# Nineteen Candidates at One Nanobody Interface: DUF503 Domain-Containing Protein

The target is a DUF503 domain-containing protein from Clostridia.

Target sequence: MPFRCFEAAFVIPGAESLKDKRMVVRSVKDRIRSRFNVSVAESADNDKWQRCALCFAVAASDNASAERIKQDIIGFLGSEPRIEVTQIREGT

Starting nanobody, with residues numbered sequentially along the chain: EVQLVESGGGLVQAGGSLRLSCAASGRTSSLIAMGWFRQAPGKERTFVARISLLGGRTYYADSVKGRFTISRDNAKNTVYLQMNSLKPEDTAIYYCAAAKNVTDFSQVDYWGQGTQVTVSS

This is the structural model for those sequences.
């Protein structure tokens, strides 16, 4: 089935408060939703200061398209100067 | 499957420079980090430098900071290690490393065969 489920973990090096963290995470989530056909949510473990994870579910017409969207999201996250991606995990 | 091929090793006098290259081939789009380890004779393989393929951030072992620089090409399938102000203690086999899931090399998924660097005094 043409799905890609994955998690991206990242740190927010400049975050000095929970407010800073929430602002950056909200901004990143909003920008992803506006650019990609993807479902995105924060991981249950996101309560740690400066450490966050976002879970993604991509559905597409075929496996090549789903993989391309996944890689584009990962590239977008990598280009975001306020975060540093530390881990990518595939879901089942 | 990813293959890593190192080149650029050799013999150099102390204070000299070398540039190592690592070319990745195969399913390279799955990689999120590349870098270098080294192994001196009779010693364990140790971290030297890494670069995130997602944002280009670089990290170095303390022993090489200020002397070595890791970089990558625009195609993201070749990384370089510029080694300046070389010392005899830099003598080792240098291994290219790559990872699919973590950027800090807590798990290395692929290794190259290594290239010898020898620094004579």
């Amino acid at each position: 089935m043409p799905f890609r489920c994955f998690e991206a973990a990242f740190v927010i090096p400049g975050a000095e408060s929970l407010k800073d963290k929430r602002m950056v995470v909200r901004s990143v989530k909003d920008r992803i939703r506006s650019r990609f056909n993807v479902s995105v949510a924060e991981s249950a473990d996101n309560d740690k200061w400066q450490r966050c994870a976002l879970c993604f579910a991509v559905a597409a017409s075929d496996n090549a398209s789903a993989e391309r969207i996944k890689q584009d999201i990962i590239g977008f996250l990598g280009s975001e100067p306020r975060i540093e991606v530390t881990q990518i995990r595939e879901g089942t | 499957e990813v293959q890593l091929v190192e080149s650029g090793g050799g013999l150099v006098q102390a204070g000299g420079s070398l540039r190592l290259s690592c070319a990745a081939s195969g399913r390279t789009s799955s990689l999120i980090a590349m870098g270098w380890f080294r192994q001196a004779p009779g010693k364990e393989r140790t971290f030297v430098a890494r670069i995130s393929l997602l944002g280009g951030r670089t990290y170095y072992a303390d022993s090489v900071k200020g002397r070595f620089t890791i970089s990558r090409d625009n195609a993201k399938n070749t990384v370089y290690l510029q080694m300046n102000s070389l010392k005899p203690e830099d003598t080792a086999i240098y291994y290219c490393a790559a990872a699919k899931n973590v950027t800090d090399f807590s798990q290395v998924d692929y290794w190259g065969q290594g290239t010898q660097v020898t620094v004579s005094s």

Every structure and every verdict on binding below comes out of a computer model, and none was measured in a laboratory.

## 1. T103Y

Q: True or false: compared with the parent, T103Y changes predicted binding to the target very little.

A: False; predicted binding deteriorates sharply, and the parent stays as it was. In the parent, binder Thr103 sits in CDR3, where it shares a backbone-to-backbone hydrogen bond with target Thr86, a strand residue, and packs against it. The model finds no reliable placement for Tyr103. A likely reason is size: tyrosine is much bulkier than threonine, and this contact is a close one.

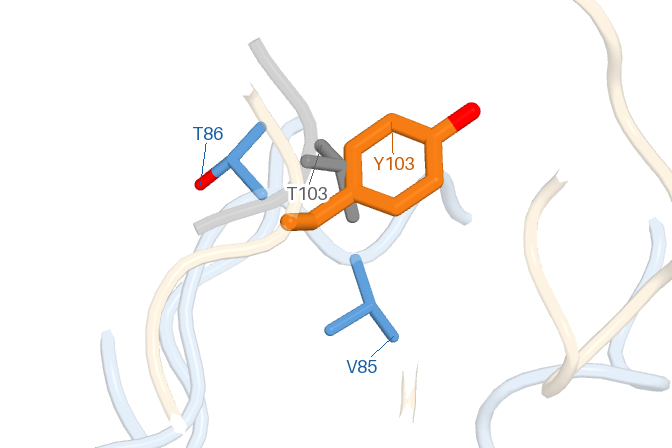
T103Y beside target Val85 and Thr86, with the old side chain in gray, the new one in orange and the target's residues in blue. Here and below, any dashes link polar atoms that lie close in one sampled model; some don't hold up in repeat predictions, and the text doesn't count them.

## 2. T103A

Q: Assume T103A were introduced. Is binding to the target predicted to drop?

A: Yes, it is predicted to drop, so the parent is kept. The edit goes the other way in size at the same CDR3 position. Alanine lacks threonine's hydroxyl and one of its carbons, which probably leaves less to pack against target Thr86. The variant's pose is too uncertain to show which contacts survive.

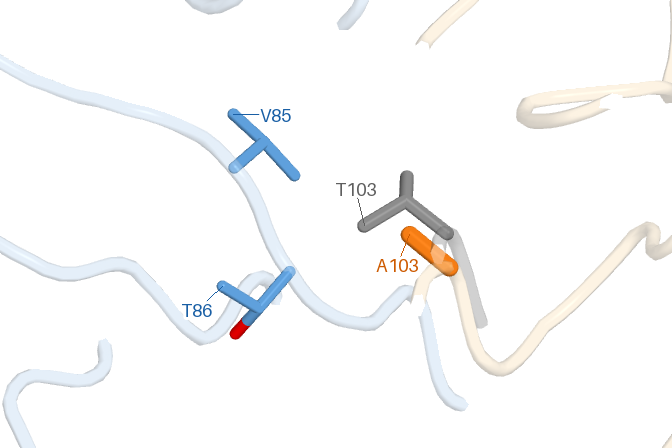
T103A beside target Val85 and Thr86.

## 3. R57K

Q: Is R57K expected to increase the affinity of the binder for the target?

A: No; no real change is expected, and the parent remains in place. Binder Arg57, in CDR2, packs against target Glu84 and forms a salt bridge with it. Lys57 still packs there, but the modelled salt bridge is gone. Lysine keeps the positive charge, so it should still suit an acidic neighbor, and the lost salt bridge seems to cost little.

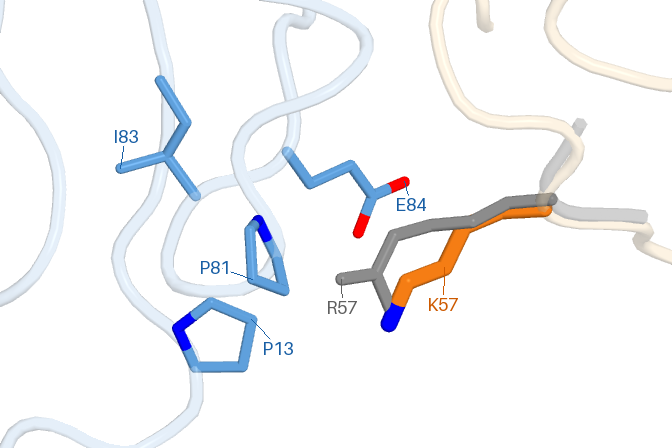
R57K near target Pro13, Pro81, Ile83 and Glu84.

## 4. R57S and Y59Q

Q: True or false: compared with the parent, R57S together with Y59Q changes predicted binding to the target very little.

A: True; the prediction is about level, and the parent is unchanged. Both positions are in CDR2 and both face target Glu84: Arg57 through packing and a salt bridge, Tyr59 through a hydrogen bond. In the candidate, Ser57 makes a hydrogen bond to Glu84, while Gln59 has no lasting contact with the target. The pair suggests that the interface does not lean heavily on the arginine's charge, though it cannot say what each edit does alone.

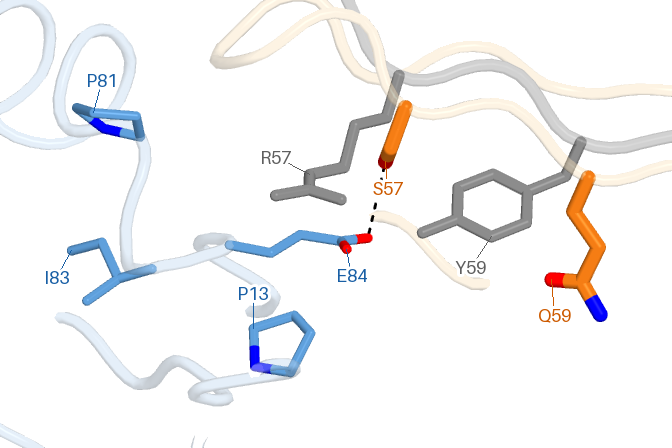
R57S and Y59Q near target Pro13, Pro81, Ile83 and Glu84.

## 5. I32A and R57H

Q: Assume I32A and R57H were introduced together. Is binding to the target predicted to drop?

A: Yes, and by a large margin; the parent stays. Binder Ile32, in CDR1, packs against target Ile88, one nonpolar side chain on another, while Arg57 holds Glu84. Alanine offers much less nonpolar surface than isoleucine, and histidine is smaller than arginine and often uncharged. Either could contribute to the predicted loss. The edits came as a pair and the model has no dependable pose for them, so the blame cannot be divided.

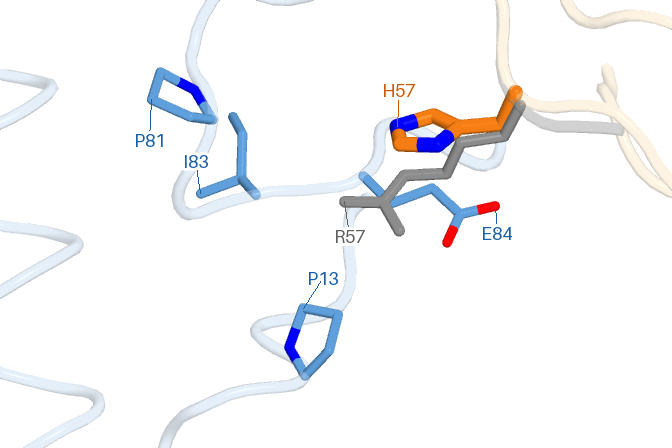
R57H, one of the two edits, near target Pro13, Pro81, Ile83 and Glu84.

## 6. G55K and N101R

Q: Are G55K and N101R together expected to increase the affinity of the binder for the target?

A: No; a decrease is expected, and the parent is retained. Binder Gly55, in CDR2, only grazes target Gly78, a helix residue. Binder Asn101, in CDR3, is more engaged: it shares a backbone-to-backbone hydrogen bond with target Ile88, and its side chain makes another to that residue's backbone. Both replacements are long and charged, which may be hard to fit in such close quarters. Neither is placed with confidence, and their effects cannot be separated.

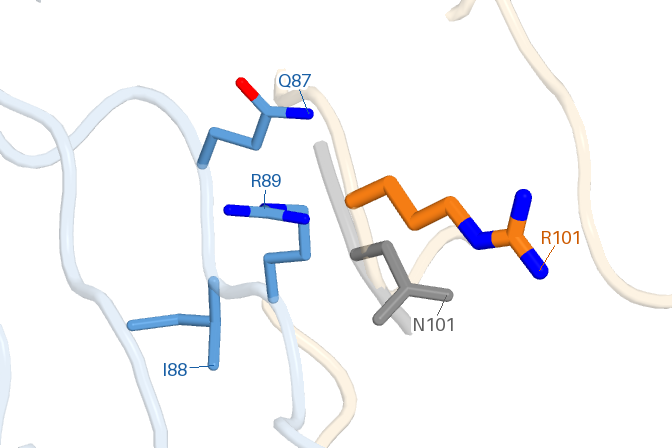
N101R, one of the two edits, near target Gln87, Ile88 and Arg89.

## 7. G55Y and N101E

Q: True or false: compared with the parent, G55Y together with N101E changes predicted binding to the target very little.

A: False; predicted binding falls a long way, and the parent carries on. The same two positions change again, now to a large aromatic residue beside target Gly78 and an acidic one beside target Ile88. Glutamate brings a negative charge in place of asparagine's neutral amide, and tyrosine brings bulk where there was no side chain at all. Either might disturb the fit, but the variant's pose is unclear and the pair does not reveal which matters more.

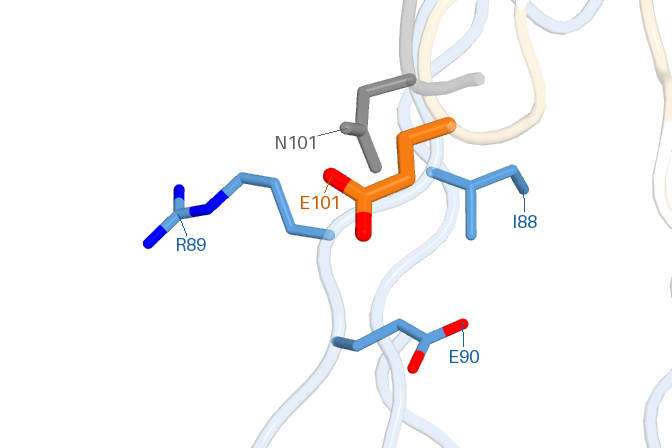
N101E, one of the two edits, near target Ile88, Arg89 and Glu90.

## 8. G55A

Q: Assume G55A were introduced. Is binding to the target predicted to drop?

A: Yes, it is predicted to drop, and the parent holds its place. Here position 55 is tested alone, with the smallest side chain that can replace glycine's hydrogen. In the parent, Gly55 has only a slight contact with target Gly78, so little binding contact is there to lose. The likelier issue is that even a methyl group takes up room, or that the loop needs glycine's flexibility. With no trustworthy pose, this remains a guess.

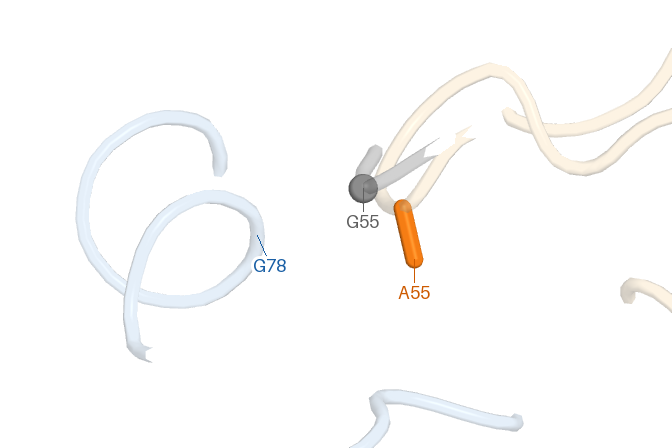
G55A beside target Gly78.

## 9. L54E

Q: Is L54E expected to increase the affinity of the binder for the target?

A: No; a large decrease is expected, and the parent is not replaced. Binder Leu54, in CDR2, packs against target Ile74 on a helix and target Val85 on a strand. All three side chains are nonpolar. Glutamate would put a negative charge among them, and burying a charge beside greasy neighbors is usually costly. That is a reasonable inference for the predicted loss, although the model does not settle where Glu54 goes.

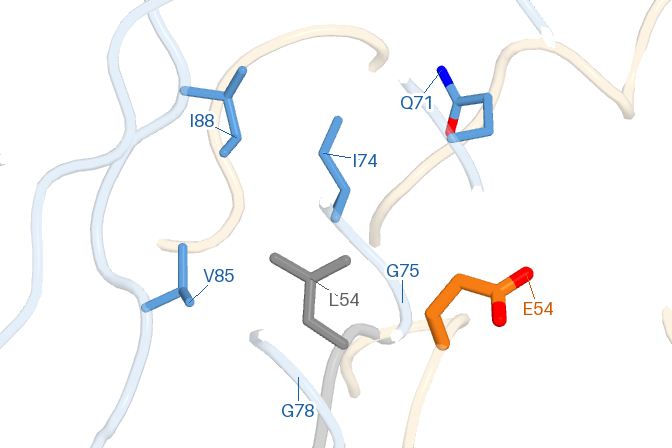
L54E among target Gln71, Ile74, Gly75, Gly78, Val85 and Ile88.

## 10. T103G and F105L

Q: True or false: compared with the parent, T103G together with F105L changes predicted binding to the target very little.

A: False; predicted binding deteriorates, and the parent stands. Thr103 is the residue paired with target Thr86, whereas binder Phe105, also in CDR3, has no lasting contact with the target. Glycine removes the side chain that packs on Thr86, which may account for part of the drop. F105L could also act indirectly, through the shape of the loop, and the uncertain pose leaves that open.

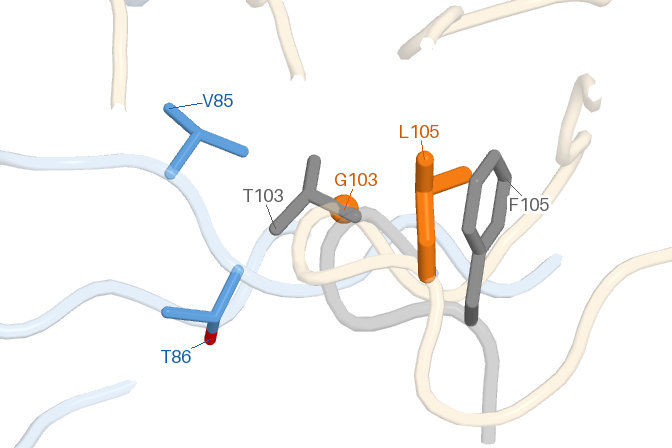
T103G and F105L near target Val85 and Thr86.

## 11. N101G and V102R

Q: Assume N101G and V102R were introduced together. Is binding to the target predicted to drop?

A: No, it is predicted to rise, and this candidate becomes the new parent. Gly101 keeps the backbone-to-backbone hydrogen bond with target Ile88 but loses the one made by asparagine's side chain. Next to it in CDR3, Val102 only packed against target Gln87; Arg102 still packs there and adds a hydrogen bond to it. A long polar side chain plausibly suits glutamine better than valine does. The edits were made together, so the gain belongs to the pair.

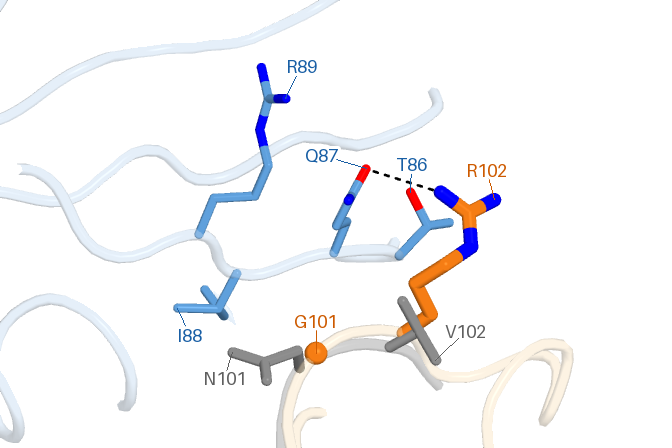
N101G and V102R near target Thr86, Gln87, Ile88 and Arg89.

## 12. L54V

Q: Is L54V expected to increase the affinity of the binder for the target?

A: Yes, an increase is expected, and the parent now carries Val54. The contacts at this position read the same as before, with valine packing against target Ile74 and Val85 as leucine did. Valine is nonpolar too, only smaller, and may simply fit better. Elsewhere, the backbone of binder Ser29, in CDR1, gains a hydrogen bond to target Gln71, and binder Ile32 now packs on target Gln87 as well.

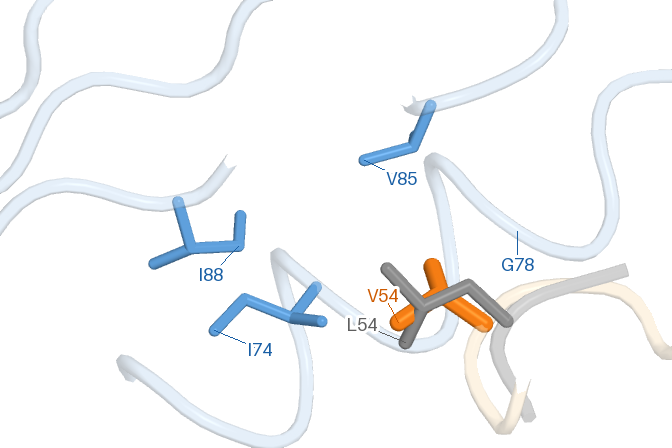
L54V among target Ile74, Gly78, Val85 and Ile88.

## 13. T103Q

Q: True or false: compared with the parent, T103Q changes predicted binding to the target very little.

A: False; predicted binding drops steeply, and the parent is kept. In this parent, Thr103 has its backbone pairing and packing with target Thr86, plus a side-chain hydrogen bond to that residue's backbone. Gln103 keeps the pairing and the packing, and swaps the side-chain bond for new ones to target Glu84 and to the backbone of target Val85. On paper that looks like a fair exchange, so the contacts do not explain the size of the loss. Glutamine's greater length may strain the fit.

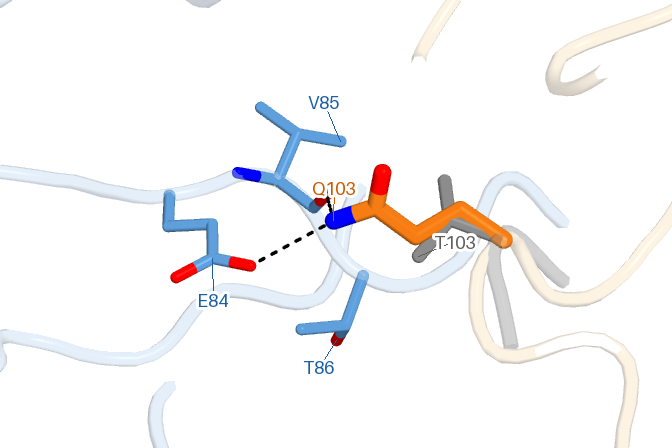
T103Q near target Glu84, Val85 and Thr86.

## 14. R57S

Q: Assume R57S were introduced. Is binding to the target predicted to drop?

A: No, it is predicted to stay about level, and the parent does not change. This edit was seen earlier alongside Y59Q; now it stands alone. Arg57 packs against target Glu84 and forms a salt bridge with it, while the short Ser57 hardly reaches that residue. Losing so much contact at so little predicted cost suggests again that the salt bridge adds little overall.

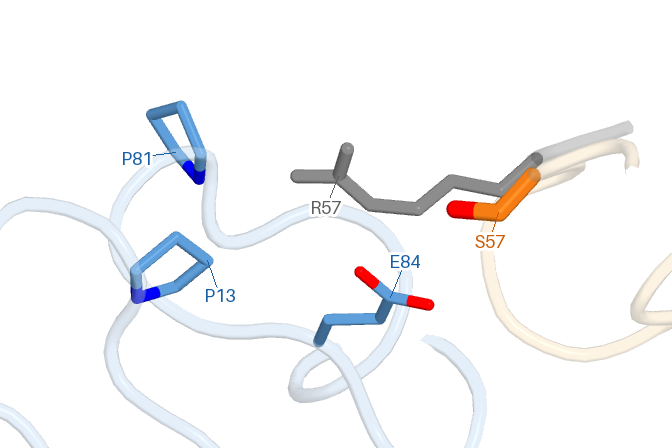
R57S near target Pro13, Pro81 and Glu84.

## 15. R57Q

Q: Is R57Q expected to increase the affinity of the binder for the target?

A: Yes, an increase is expected, and the candidate becomes the parent. Gln57 gives up the salt bridge but still packs against target Glu84, and binder Tyr59 now packs there too, while Ser29 loses its hydrogen bond to target Gln71. Glutamine is neutral yet long enough to stay in touch with Glu84, which may be a good compromise at this spot. The contact changes are mixed, so that reading is tentative.

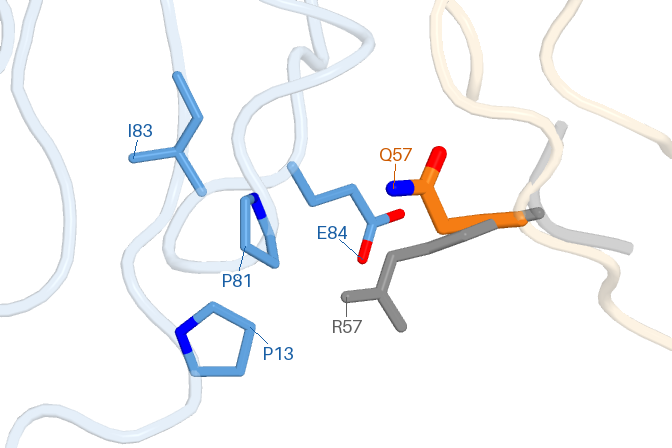
R57Q near target Pro13, Pro81, Ile83 and Glu84.

## 16. T103A

Q: True or false: compared with the parent, T103A changes predicted binding to the target very little.

A: False; predicted binding deteriorates, and the parent stays. The edit is a repeat, made on a newer parent, and this time its contacts can be read. Ala103 keeps the backbone pairing with target Thr86 and some packing, but the side-chain hydrogen bond to that residue's backbone disappears. Alanine has no hydroxyl with which to make it, and that is the probable reason for the loss.

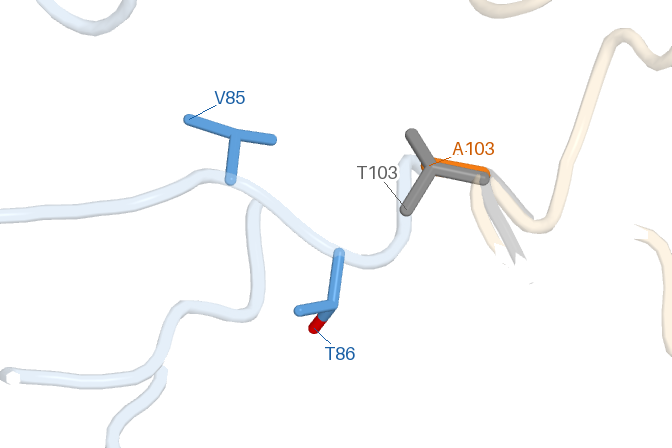
T103A, made on the newer parent, beside target Val85 and Thr86.

## 17. S29L and T103L

Q: Assume S29L and T103L were introduced together. Is binding to the target predicted to drop?

A: Yes, it is predicted to drop heavily, and the parent is untouched. Binder Ser29 has only a glancing contact with target Gln71, while Thr103 is fully engaged with target Thr86. Leucine at 103 cannot make the side-chain hydrogen bond and is bulkier than threonine, a plausible source of trouble. S29L may add to it by placing a nonpolar group near a polar glutamine. The pose is unreliable, and the two effects stay entangled.

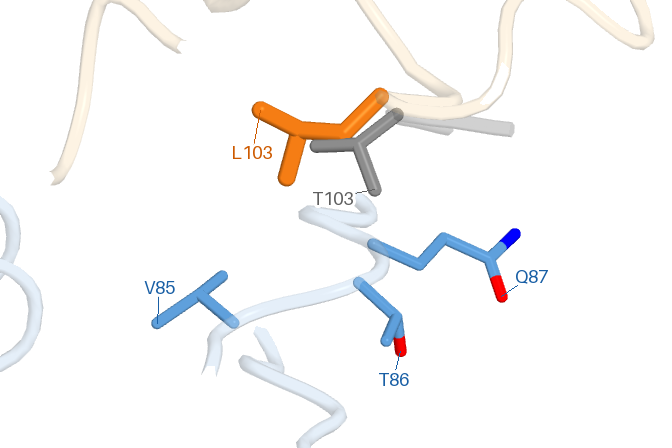
T103L, one of the two edits, near target Val85, Thr86 and Gln87.

## 18. G55Y and G101T

Q: Are G55Y and G101T together expected to increase the affinity of the binder for the target?

A: No; a large decrease is expected, and the parent is kept. Both edits put side chains where the parent has glycine: position 55 beside target Gly78, and position 101, whose backbone pairs with target Ile88. Added bulk at either site could disturb the close approach of the chains. The model offers no firm pose, and the pair does not show which edit does more harm.

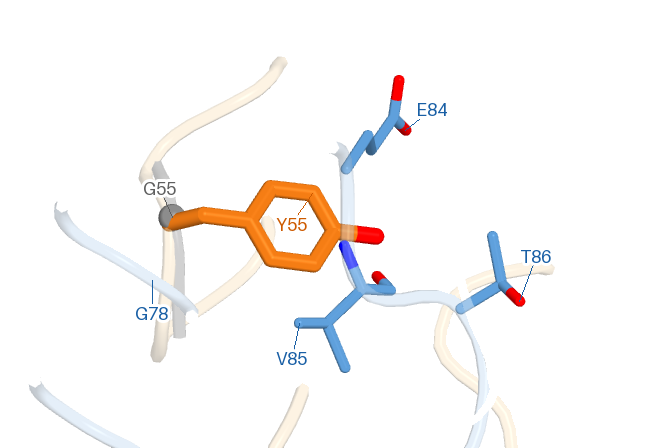
G55Y, one of the two edits, laid onto the earlier design's pose near target Gly78, Glu84, Val85 and Thr86.

## 19. Y59D

Q: True or false: compared with the parent, Y59D changes predicted binding to the target very little.

A: False; predicted binding deteriorates, and the parent stands. Binder Tyr59 makes a hydrogen bond to target Glu84 and packs against it. Asp59 has no lasting contact with the target. Aspartate and glutamate are both negatively charged, so repulsion is a likely cause. Ser29 regains its backbone hydrogen bond to target Gln71, but that evidently does not make up the difference.

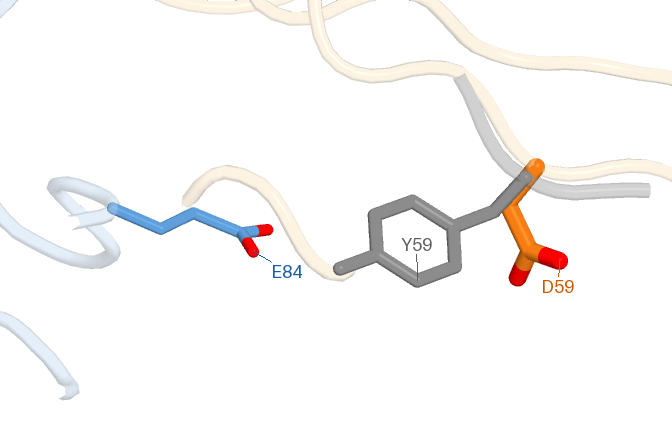
Y59D beside target Glu84.

## The final design

The best design overall is candidate 15, which carries L54V, R57Q, N101G and V102R. It is predicted to bind far better than the starting nanobody, and the model is moderately confident in its interface.

Final sequence: EVQLVESGGGLVQAGGSLRLSCAASGRTSSLIAMGWFRQAPGKERTFVARISLVGGQTYYADSVKGRFTISRDNAKNTVYLQMNSLKPEDTAIYYCAAAKGRTDFSQVDYWGQGTQVTVSS

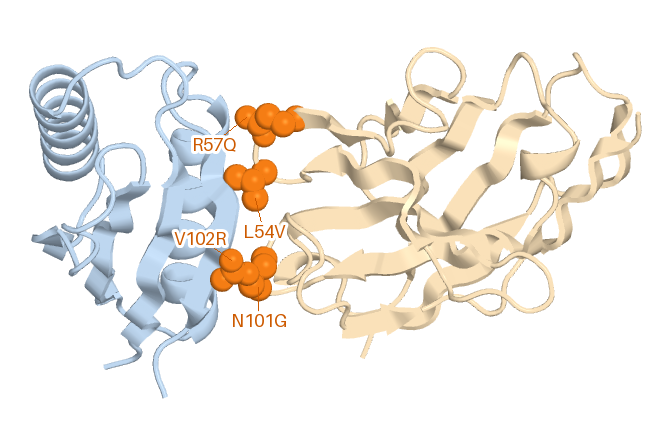
The whole final complex, with the target in pale blue, the binder in pale orange and the side chains that differ from the start as orange spheres.

## What this target wants from a binder

The predictions favor a CDR3 that pairs with the target strand through its backbone. Position 103 is the most demanding: threonine beats everything tried there, whether smaller or larger, and its match to target Thr86 seems to depend on both modest size and a hydroxyl. At 101, glycine keeps the pairing with target Ile88, and at 102, arginine reaches target Gln87. Those two arrived together, so their separate worth is unknown, and Arg102 also lies close to target Arg51, a like charge that may limit its benefit.

In CDR2, position 54 calls for a compact nonpolar side chain against target Ile74 and Val85; valine is preferred to leucine, and a charge is strongly disfavored. Position 55 is best left as glycine, since even alanine is predicted to hurt. Position 57 is forgiving: lysine and serine match arginine, and neutral glutamine does better, so a salt bridge to target Glu84 is not required. Tyrosine suits position 59, where an acidic side chain facing Glu84 should be avoided. Glutamine was tolerated there, but only alongside R57S in an earlier parent.

In CDR1, Ile32 supplies nonpolar contact with target Ile88 and is probably worth keeping, though its only test was paired with R57H.